The target is a DUF7660 domain-containing protein from Bacillales.

Target sequence: MELYGRVENIKSREDLIKFINYFRKDLQSNGAEWKNVTLADYLEAMEAWVTDMDGYYVNNNEIPPKQPSWKIIADILIASSMYE

Starting nanobody, numbered sequentially along the chain: EVQLVESGGGLVQPGGSLRLSCAASGFSFRLYHMSWVRQAPGKGLEWIGRINTDGQTNYNPSLKSLVTISRDNSKNTLYLQMNSLRAEDTATYYCATYNKFNARGTFDYWGQGTTVTVSS

All structures and binding outcomes described here are computed rather than measured.

## Trial 1: Phe101

The starting nanobody is the first working design, and this trial changes its phenylalanine 101 to isoleucine. This CDR3 residue rests against target Tyr4, Tyr56, Ile78, Ala79 and Met82, and its backbone hydrogen-bonds to Trp49. The prediction: a far worse binder. The variant cannot be placed reliably on the target, suggesting that a smaller, branched side chain cannot replace the flat ring in this hydrophobic pocket. Phe101 stays.

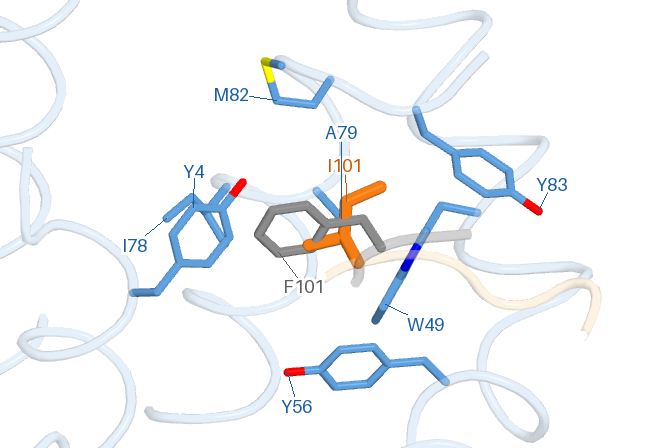
Phenylalanine 101 (gray) to isoleucine (orange), with target residues in blue, including Tyr4, Trp49, Tyr56 and Ile78. Only one of the repeated predictions is pictured each time, with dashes for its possible hydrogen bonds; only those that persist from model to model count as bonds in the text.

## Trial 2: Tyr32 and Tyr98

The substitutions are tyrosine 32 to phenylalanine in CDR1 and tyrosine 98 to tryptophan in CDR3. The tyrosines only graze target Lys35 and Asn59, respectively. The variant is predicted to bind far less avidly than the working design and is dropped. No dependable binding arrangement emerges, and the light original contacts do not explain so large a loss.

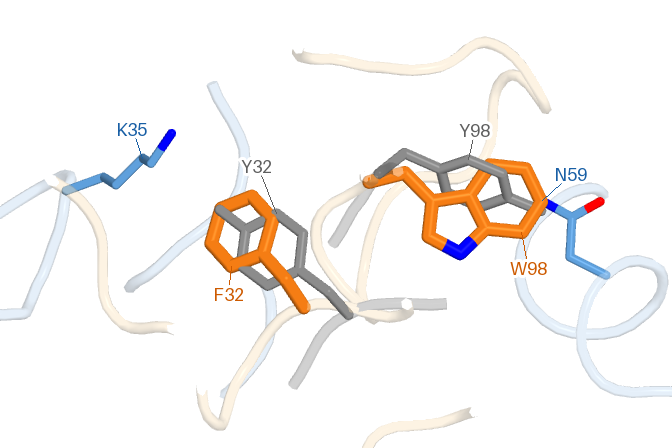
Tyrosine 98 to tryptophan and tyrosine 32 to phenylalanine, with target Lys35 and Asn59.

## Trial 3: Arg30 and Ala103

This trial changes arginine 30 to serine in CDR1 and alanine 103 to proline in CDR3. Arg30 lies against target Tyr4, while Ala103 sits among target Asp52, Gly55, Tyr56 and Tyr83 and hydrogen-bonds through its backbone to Asn59. In the model, the binder ends up binding about as well as before, and neither substitution is kept.

Ser30 makes no lasting contact, whereas Pro103 keeps the alanine's contacts and adds target Trp49. Hydrogen bonds from binder Ser28 to target Glu33 and from the binder's Asn102 backbone to target Asn59 disappear, so gains and losses may cancel.

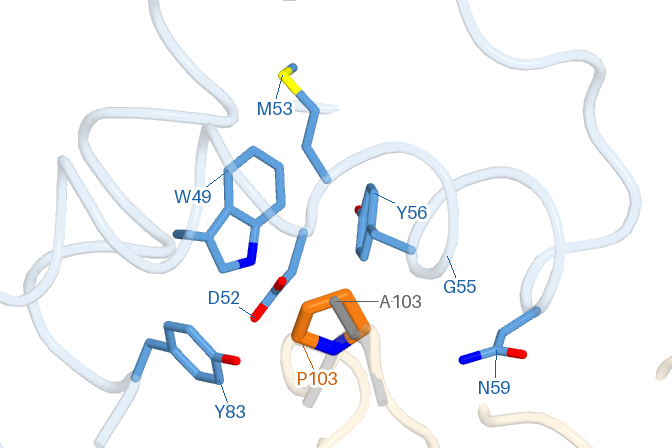
Alanine 103 to proline, with target Trp49, Asp52, Tyr56, Asn59 and Tyr83.

## Trial 4: Lys100 and Arg104

CDR3 receives lysine 100 to threonine and arginine 104 to proline. Lys100 brushes target Glu8, Tyr56 and Asn60, while Arg104 forms a salt bridge with target Asp52 and a hydrogen bond with Tyr83. The computed result: a much worse binder, which is discarded. It finds no convincing position on the target. Losing the salt bridge or constraining the loop with proline could be responsible, although neither substitution is tested alone.

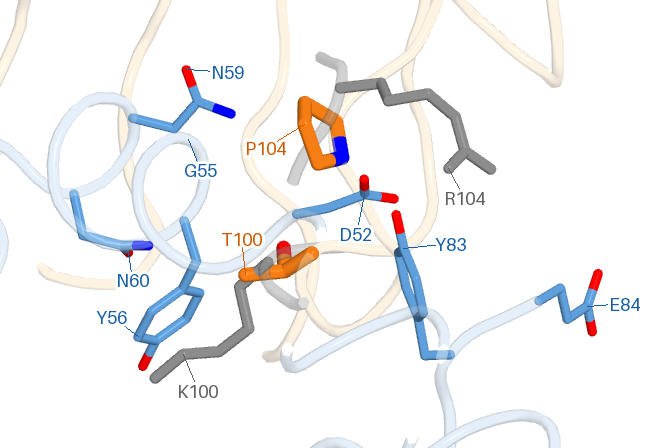
Arginine 104 to proline and lysine 100 to threonine, laid onto the earlier design's pose beside target Asp52, Tyr56, Asn60 and Tyr83.

## Trial 5: Ala103

Changing alanine 103 to serine adds a hydroxyl to the binder's methyl group among target Asp52, Gly55, Tyr56 and Tyr83. The variant is expected to bind about as well as the working design, which keeps alanine. Ser103 hydrogen-bonds to target Trp49 and the Asp52 backbone, but binder residues 102 and 103 lose their backbone bonds to target Asn59. The exchange appears roughly even.

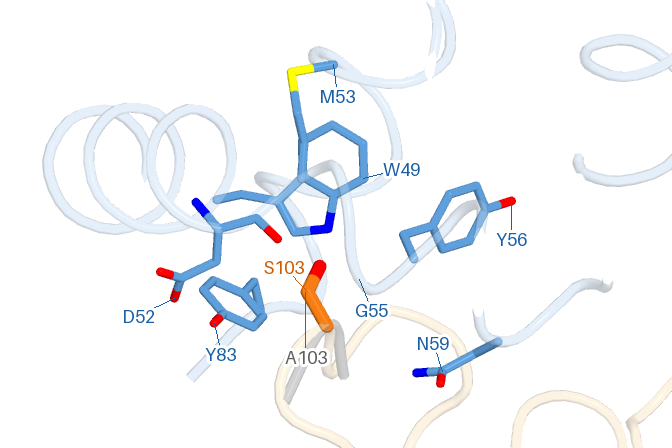
Alanine 103 to serine, with target Trp49, Asp52, Gly55, Tyr56 and Asn59.

## Trial 6: Arg30 and Arg50

The substitutions are arginine 30 to methionine and, in CDR2, arginine 50 to lysine. Arg30 leans on target Tyr4, and Arg50 hydrogen-bonds to the backbone of target Asn59. With this pair, the binder is predicted to end up binding better, and both substitutions enter the working design.

Met30 lies against target Met1, and Lys50 preserves the backbone bond. Binder Tyr98 settles against target Asn59, while binder Ser28 loses its bond to target Glu33. A nonpolar partner for Met1 or a slimmer donor near Asn59 may help, but their contributions cannot be separated.

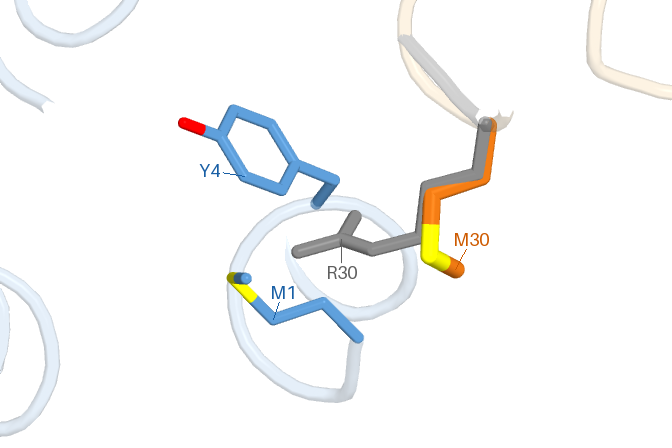
Arginine 30 to methionine, with target Met1 and Tyr4.

## Trial 7: Leu31 and Asn52

This trial changes leucine 31 to asparagine in CDR1 and asparagine 52 to serine in CDR2. Leu31 contacts target Tyr4, and Asn52 hydrogen-bonds to the backbone of target Asn59. The predicted outcome: a far worse binder, so the pair is rejected. No reliable complex is obtained. Asparagine may be too polar for the tyrosine ring, and serine may be too short to reach the target backbone.

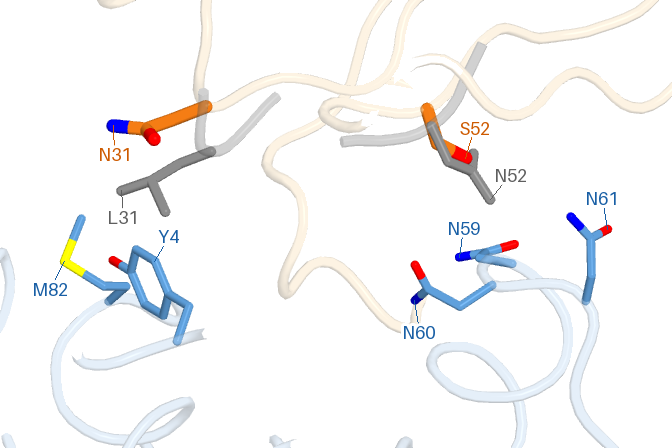
Leucine 31 to asparagine and asparagine 52 to serine, with target Tyr4, Asn59, Asn60 and Asn61.

## Trial 8: Tyr98 and Ala103

Here tyrosine 98 to glutamine accompanies alanine 103 to proline. Tyr98 rests on target Asn59, and Ala103 bonds to that residue through its backbone while sitting against target Asp52, Gly55, Tyr56 and Tyr83. The variant is predicted to bind less avidly than the working design and is not kept.

Gln98 only skims Asn59. Pro103 adds contact with target Trp49 but loses the Asn59 bond, while the backbone of binder Arg104 gains one. Because proline was tolerated in trial 3, removal of the Tyr98 ring is the more plausible cause, though the backgrounds differ.

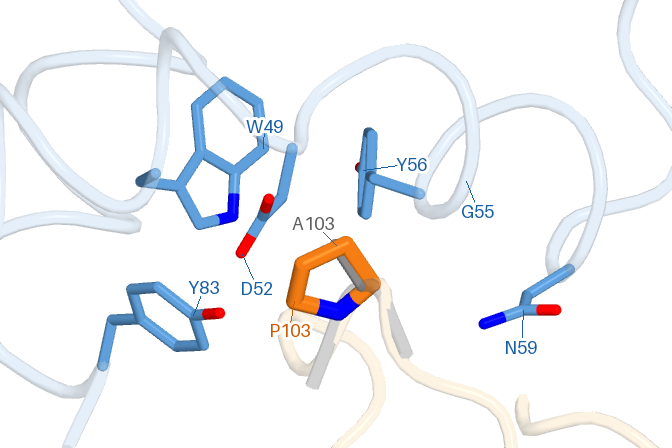
Alanine 103 to proline, with target Trp49, Asp52, Gly55, Tyr56, Asn59 and Tyr83.

## Trial 9: Asp108

The single substitution is aspartate 108 to glutamate, at a CDR3 position with no persistent target contact. As modelled, the binder ends up binding better, and Glu108 is carried forward. It just reaches target Lys35. The longer side chain may bring its negative charge closer to the lysine, although so light a contact is only a partial explanation.

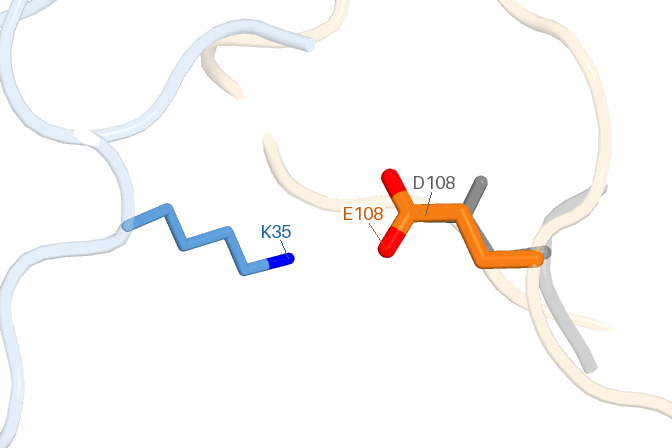
Aspartate 108 to glutamate, with target Lys35.

## Trial 10: Gly105 and Glu108

CDR3 receives glycine 105 to asparagine and glutamate 108 to arginine. The original residues lightly touch target Asn59 and Lys35, respectively. The prediction: a worse binder, leaving the working design unchanged.

Asn105 hydrogen-bonds to target Asn59 and Arg108 forms a salt bridge with target Glu84, among other gains. However, binder Tyr98 and Ala103 lose their hold on Asn59, and binder Asn58 loses a hydrogen bond to target Asn61. The new polar contacts apparently fail to repay those displaced.

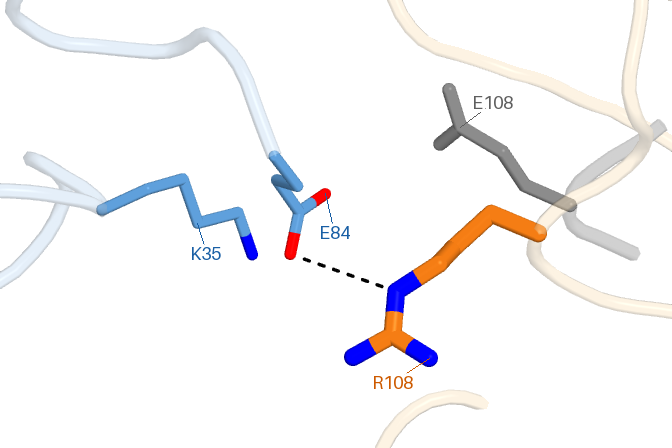
Glutamate 108 to arginine, with target Lys35 and Glu84.

## Trial 11: Ser28 and Ala103

The substitutions are serine 28 to isoleucine in CDR1 and alanine 103 to methionine. Ser28 has no stable contact, while Ala103 meets target Asp52, Tyr56, Tyr83 and Asn59. The variant is expected to bind less avidly than the working design and is set aside.

Ile28 reaches target Tyr4 and Glu33, and Met103 adds target Trp49 and Gly55, but the binder shifts. Its Lys50 and residue 103 lose hydrogen bonds to target Asn59, and its His33 loses one to target Asn60. The added bulk may push the binder out of register.

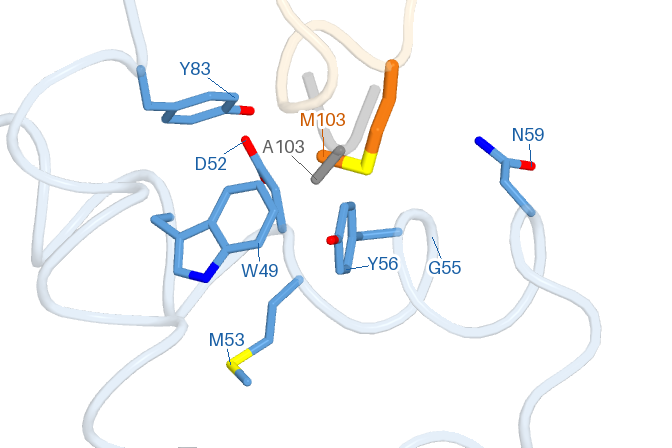
Alanine 103 to methionine, with target Trp49, Asp52, Tyr56, Asn59 and Tyr83.

## Trial 12: Tyr32 and Phe101

This trial changes tyrosine 32 to glutamine and phenylalanine 101 to leucine. Tyr32 grazes target Lys35, and Phe101 occupies the pocket of target Tyr4, Tyr56, Ile78 and Ala79. The binder is predicted to end up binding far worse, and both aromatic residues stay. The variant has no well-defined placement. As with isoleucine, an aliphatic residue probably fills the pocket poorly, though Gln32 may contribute.

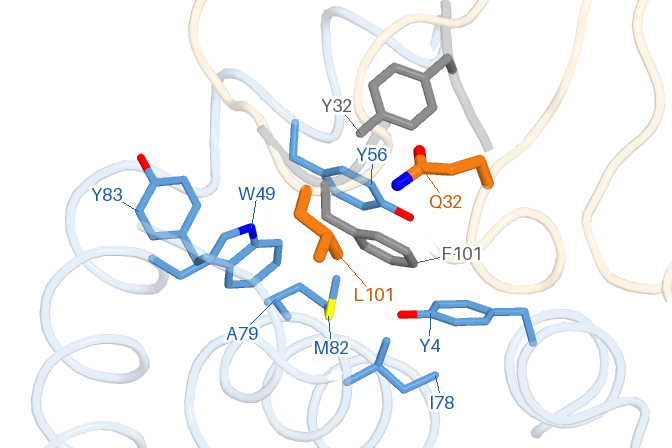
Phenylalanine 101 to leucine and tyrosine 32 to glutamine, with target Tyr4, Tyr56, Ile78 and Ala79.

## Trial 13: Gln56 and Ala103

In this trial, glutamine 56 to tyrosine in CDR2 is paired with alanine 103 to threonine. Gln56 hydrogen-bonds to target Asn61, and Ala103 contacts target Asp52, Tyr56, Tyr83 and Asn59. The computed outcome: a far worse binder, which is not retained.

The new tyrosine lies against Asn61 without the hydrogen bond. Thr103 bonds to target Tyr83 but no longer to Asn59, while binder Arg104 releases Tyr83 and binder Tyr98 loses its packing against Asn59. The branched threonine may disturb its neighbors, but either substitution could cause the loss.

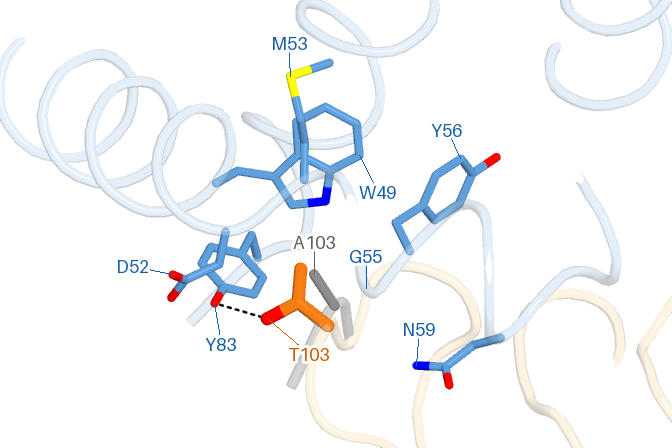
Alanine 103 to threonine, with target Trp49, Asp52, Gly55, Asn59 and Tyr83.

## Trial 14: Met30 and Asn52

The substitutions are methionine 30 to phenylalanine and asparagine 52 to tyrosine. Met30 touches target Met1, and Asn52 bonds to the backbone of target Asn59. The variant is predicted to bind much less avidly than the working design and is dropped.

Phe30 contacts target Met1 and Tyr4, Tyr52 lies against target Asn60 and Asn61, and binder Glu108 gains a salt bridge with target Lys35. Yet binder positions 50, 52 and 58 lose their hydrogen bonds to the target's asparagines, suggesting that a ring at 52 crowds this polar network.

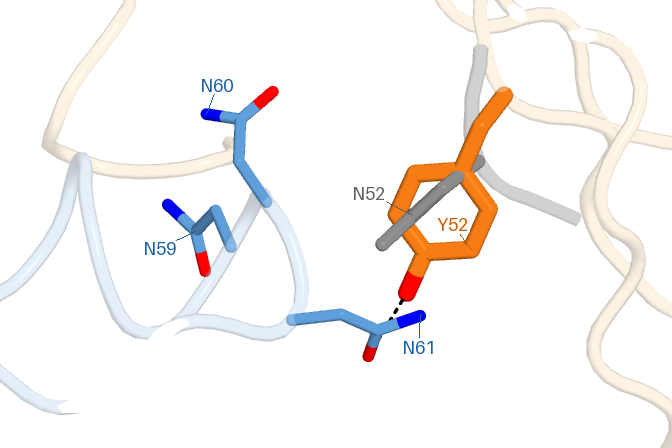
Asparagine 52 to tyrosine, with target Asn59, Asn60 and Asn61.

## Trial 15: Asp54 and Asn99

This trial changes aspartate 54 to glycine in CDR2 and asparagine 99 to serine in CDR3. Neither residue consistently touches the target. In the prediction, the binder ends up binding better, and both substitutions join the working design.

The new residues also make no lasting contact. Binder Asn52 moves its hydrogen bond from the backbone of target Asn59 to that of Asn60, and binder His33 trades its Asn60 bond for packing against both. Binder Gln56 loses its bond to target Asn61. An indirect effect on loop shape is possible, but the contacts do not clearly explain the gain.

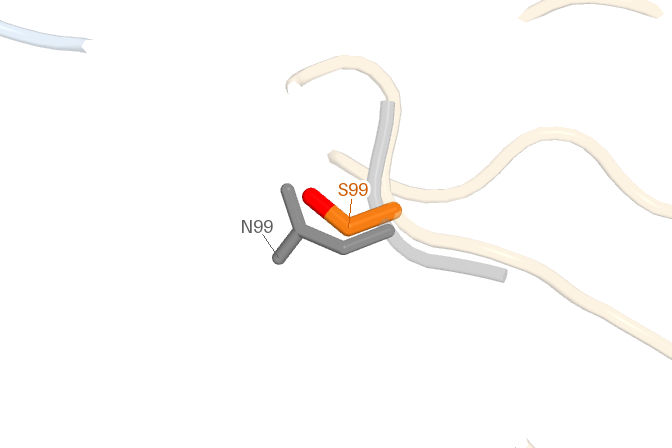
Asparagine 99 to serine, with no target residue close enough to be drawn.

## Trial 16: Phe101 and Arg104

CDR3 receives phenylalanine 101 to leucine and arginine 104 to valine. Phe101 fills the target's hydrophobic pocket, and Arg104 engages target Asp52 and Tyr83. The modelled result: a far worse binder, which is rejected. No trustworthy complex emerges, plausibly because the ring and the salt bridge are removed together.

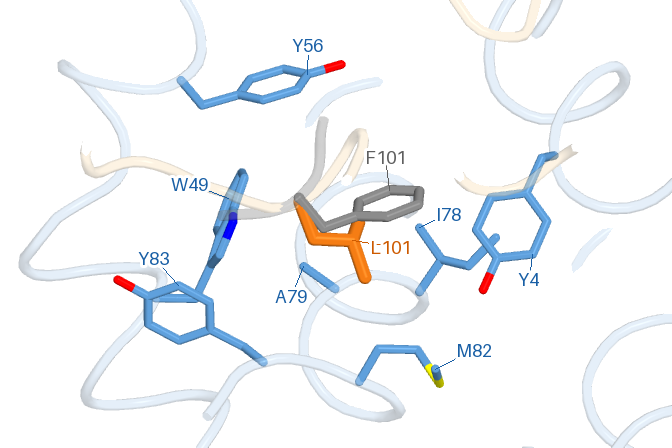
Phenylalanine 101 to leucine, with target Tyr4, Trp49, Tyr56, Ile78 and Ala79.

## Trial 17: Asn52 and Ala103

The substitutions are asparagine 52 to histidine and alanine 103 to tryptophan. Asn52 bonds to target Asn61 and the Asn60 backbone, and Ala103 sits against target Asp52, Gly55 and Tyr56. The variant is expected to bind far less avidly than the working design and is discarded.

His52 makes no stable contact, and Trp103 loses target Asp52. The binder shifts, gaining contacts with target Tyr4 and Ile78, while its His33 and Lys50 lose their hold on the target's asparagines. Both replacements may be too large for their sites.

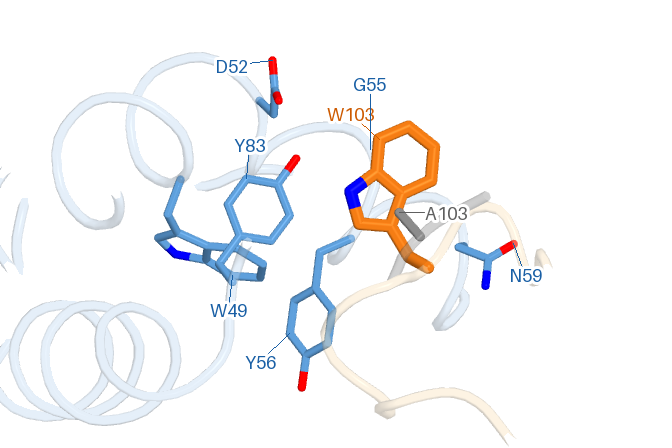
Alanine 103 to tryptophan, with the old binder laid onto the new pose beside target Asp52, Gly55, Tyr56 and Asn59.

## Trial 18: Phe101 and Asn102

This trial changes phenylalanine 101 to tyrosine and asparagine 102 to threonine. Phe101 contacts target Tyr4, Tyr56, Ile78 and Ala79, while Asn102 brushes target Asn59 and Tyr83. As for this pair, the binder is computed to end up binding far worse, and neither is kept.

Tyr101 retains the phenylalanine's contacts, including the backbone bond to target Trp49, and Thr102 touches the target only lightly, so the contacts do not explain the loss. Burying a hydroxyl in the pocket or straining the loop with threonine are possible causes.

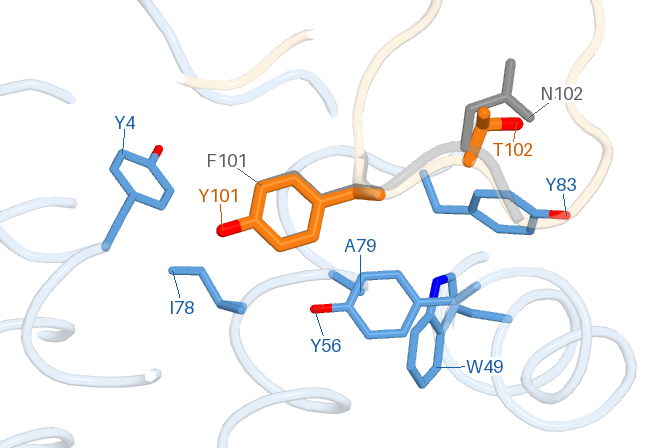
Phenylalanine 101 to tyrosine and asparagine 102 to threonine, with target Tyr4, Trp49, Tyr56 and Tyr83.

## Trial 19: Met30

The substitution is methionine 30 to isoleucine, at a position that now only grazes target Met1. The prediction: essentially no change in binding, so Met30 stays. Ile30 makes no persistent contact, suggesting that this position contributes little in the working design.

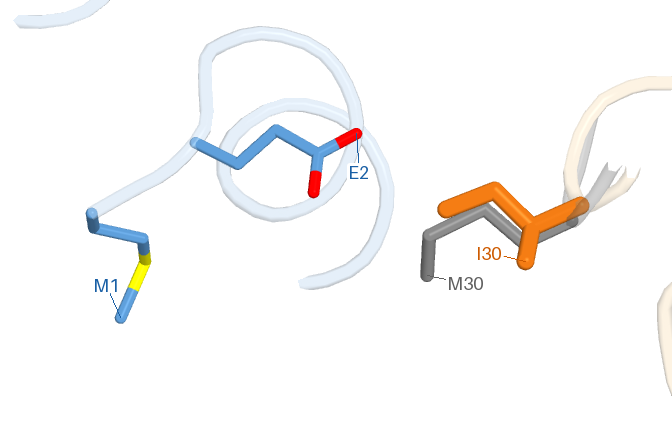
Methionine 30 to isoleucine, with target Met1 and Glu2.

## The best design and what the predictions favor

The best design comes from trial 15 and is predicted to bind far better than the start, with a confidently modelled interface. It carries arginine 30 to methionine, arginine 50 to lysine, aspartate 54 to glycine, asparagine 99 to serine and aspartate 108 to glutamate.

Final sequence: EVQLVESGGGLVQPGGSLRLSCAASGFSFMLYHMSWVRQAPGKGLEWIGKINTGGQTNYNPSLKSLVTISRDNSKNTLYLQMNSLRAEDTATYYCATYSKFNARGTFEYWGQGTTVTVSS

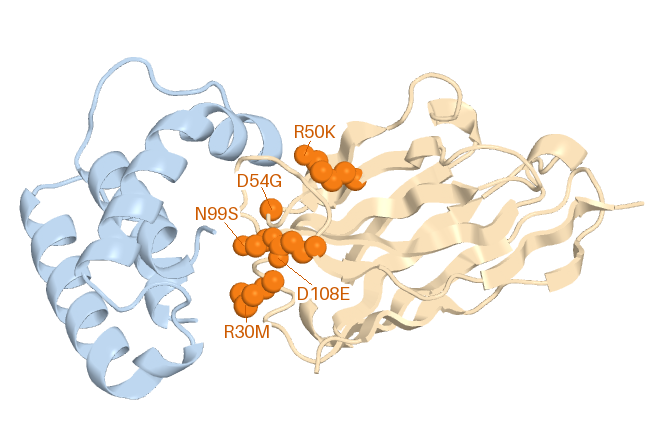
The whole final complex, with the target pale blue, the binder pale orange and side chains that differ from the start as orange spheres.

The predictions favor a CDR3 that places phenylalanine at 101 among target Tyr4, Tyr56, Ile78 and Ala79, a small residue such as alanine or serine at 103 against the target helix, and arginine at 104 beside target Asp52 and Tyr83. They also favor keeping binder His33, Lys50, Asn52, Gln56, Asn58 and Tyr98 around target Asn59 to Asn61, where compact polar side chains supply hydrogen bonds and the rings pack. At the edges, binder Leu31 offers a nonpolar surface to target Tyr4, and binder Lys100 and Glu108 complement the charges of target Glu8 and Lys35. Many of these preferences are inferred from paired substitutions or from contacts alone.

The predictions disfavor replacing binder Phe101 or Arg104, placing large residues at binder positions 52 or 103, and adding contacts at the expense of those around the target's asparagines.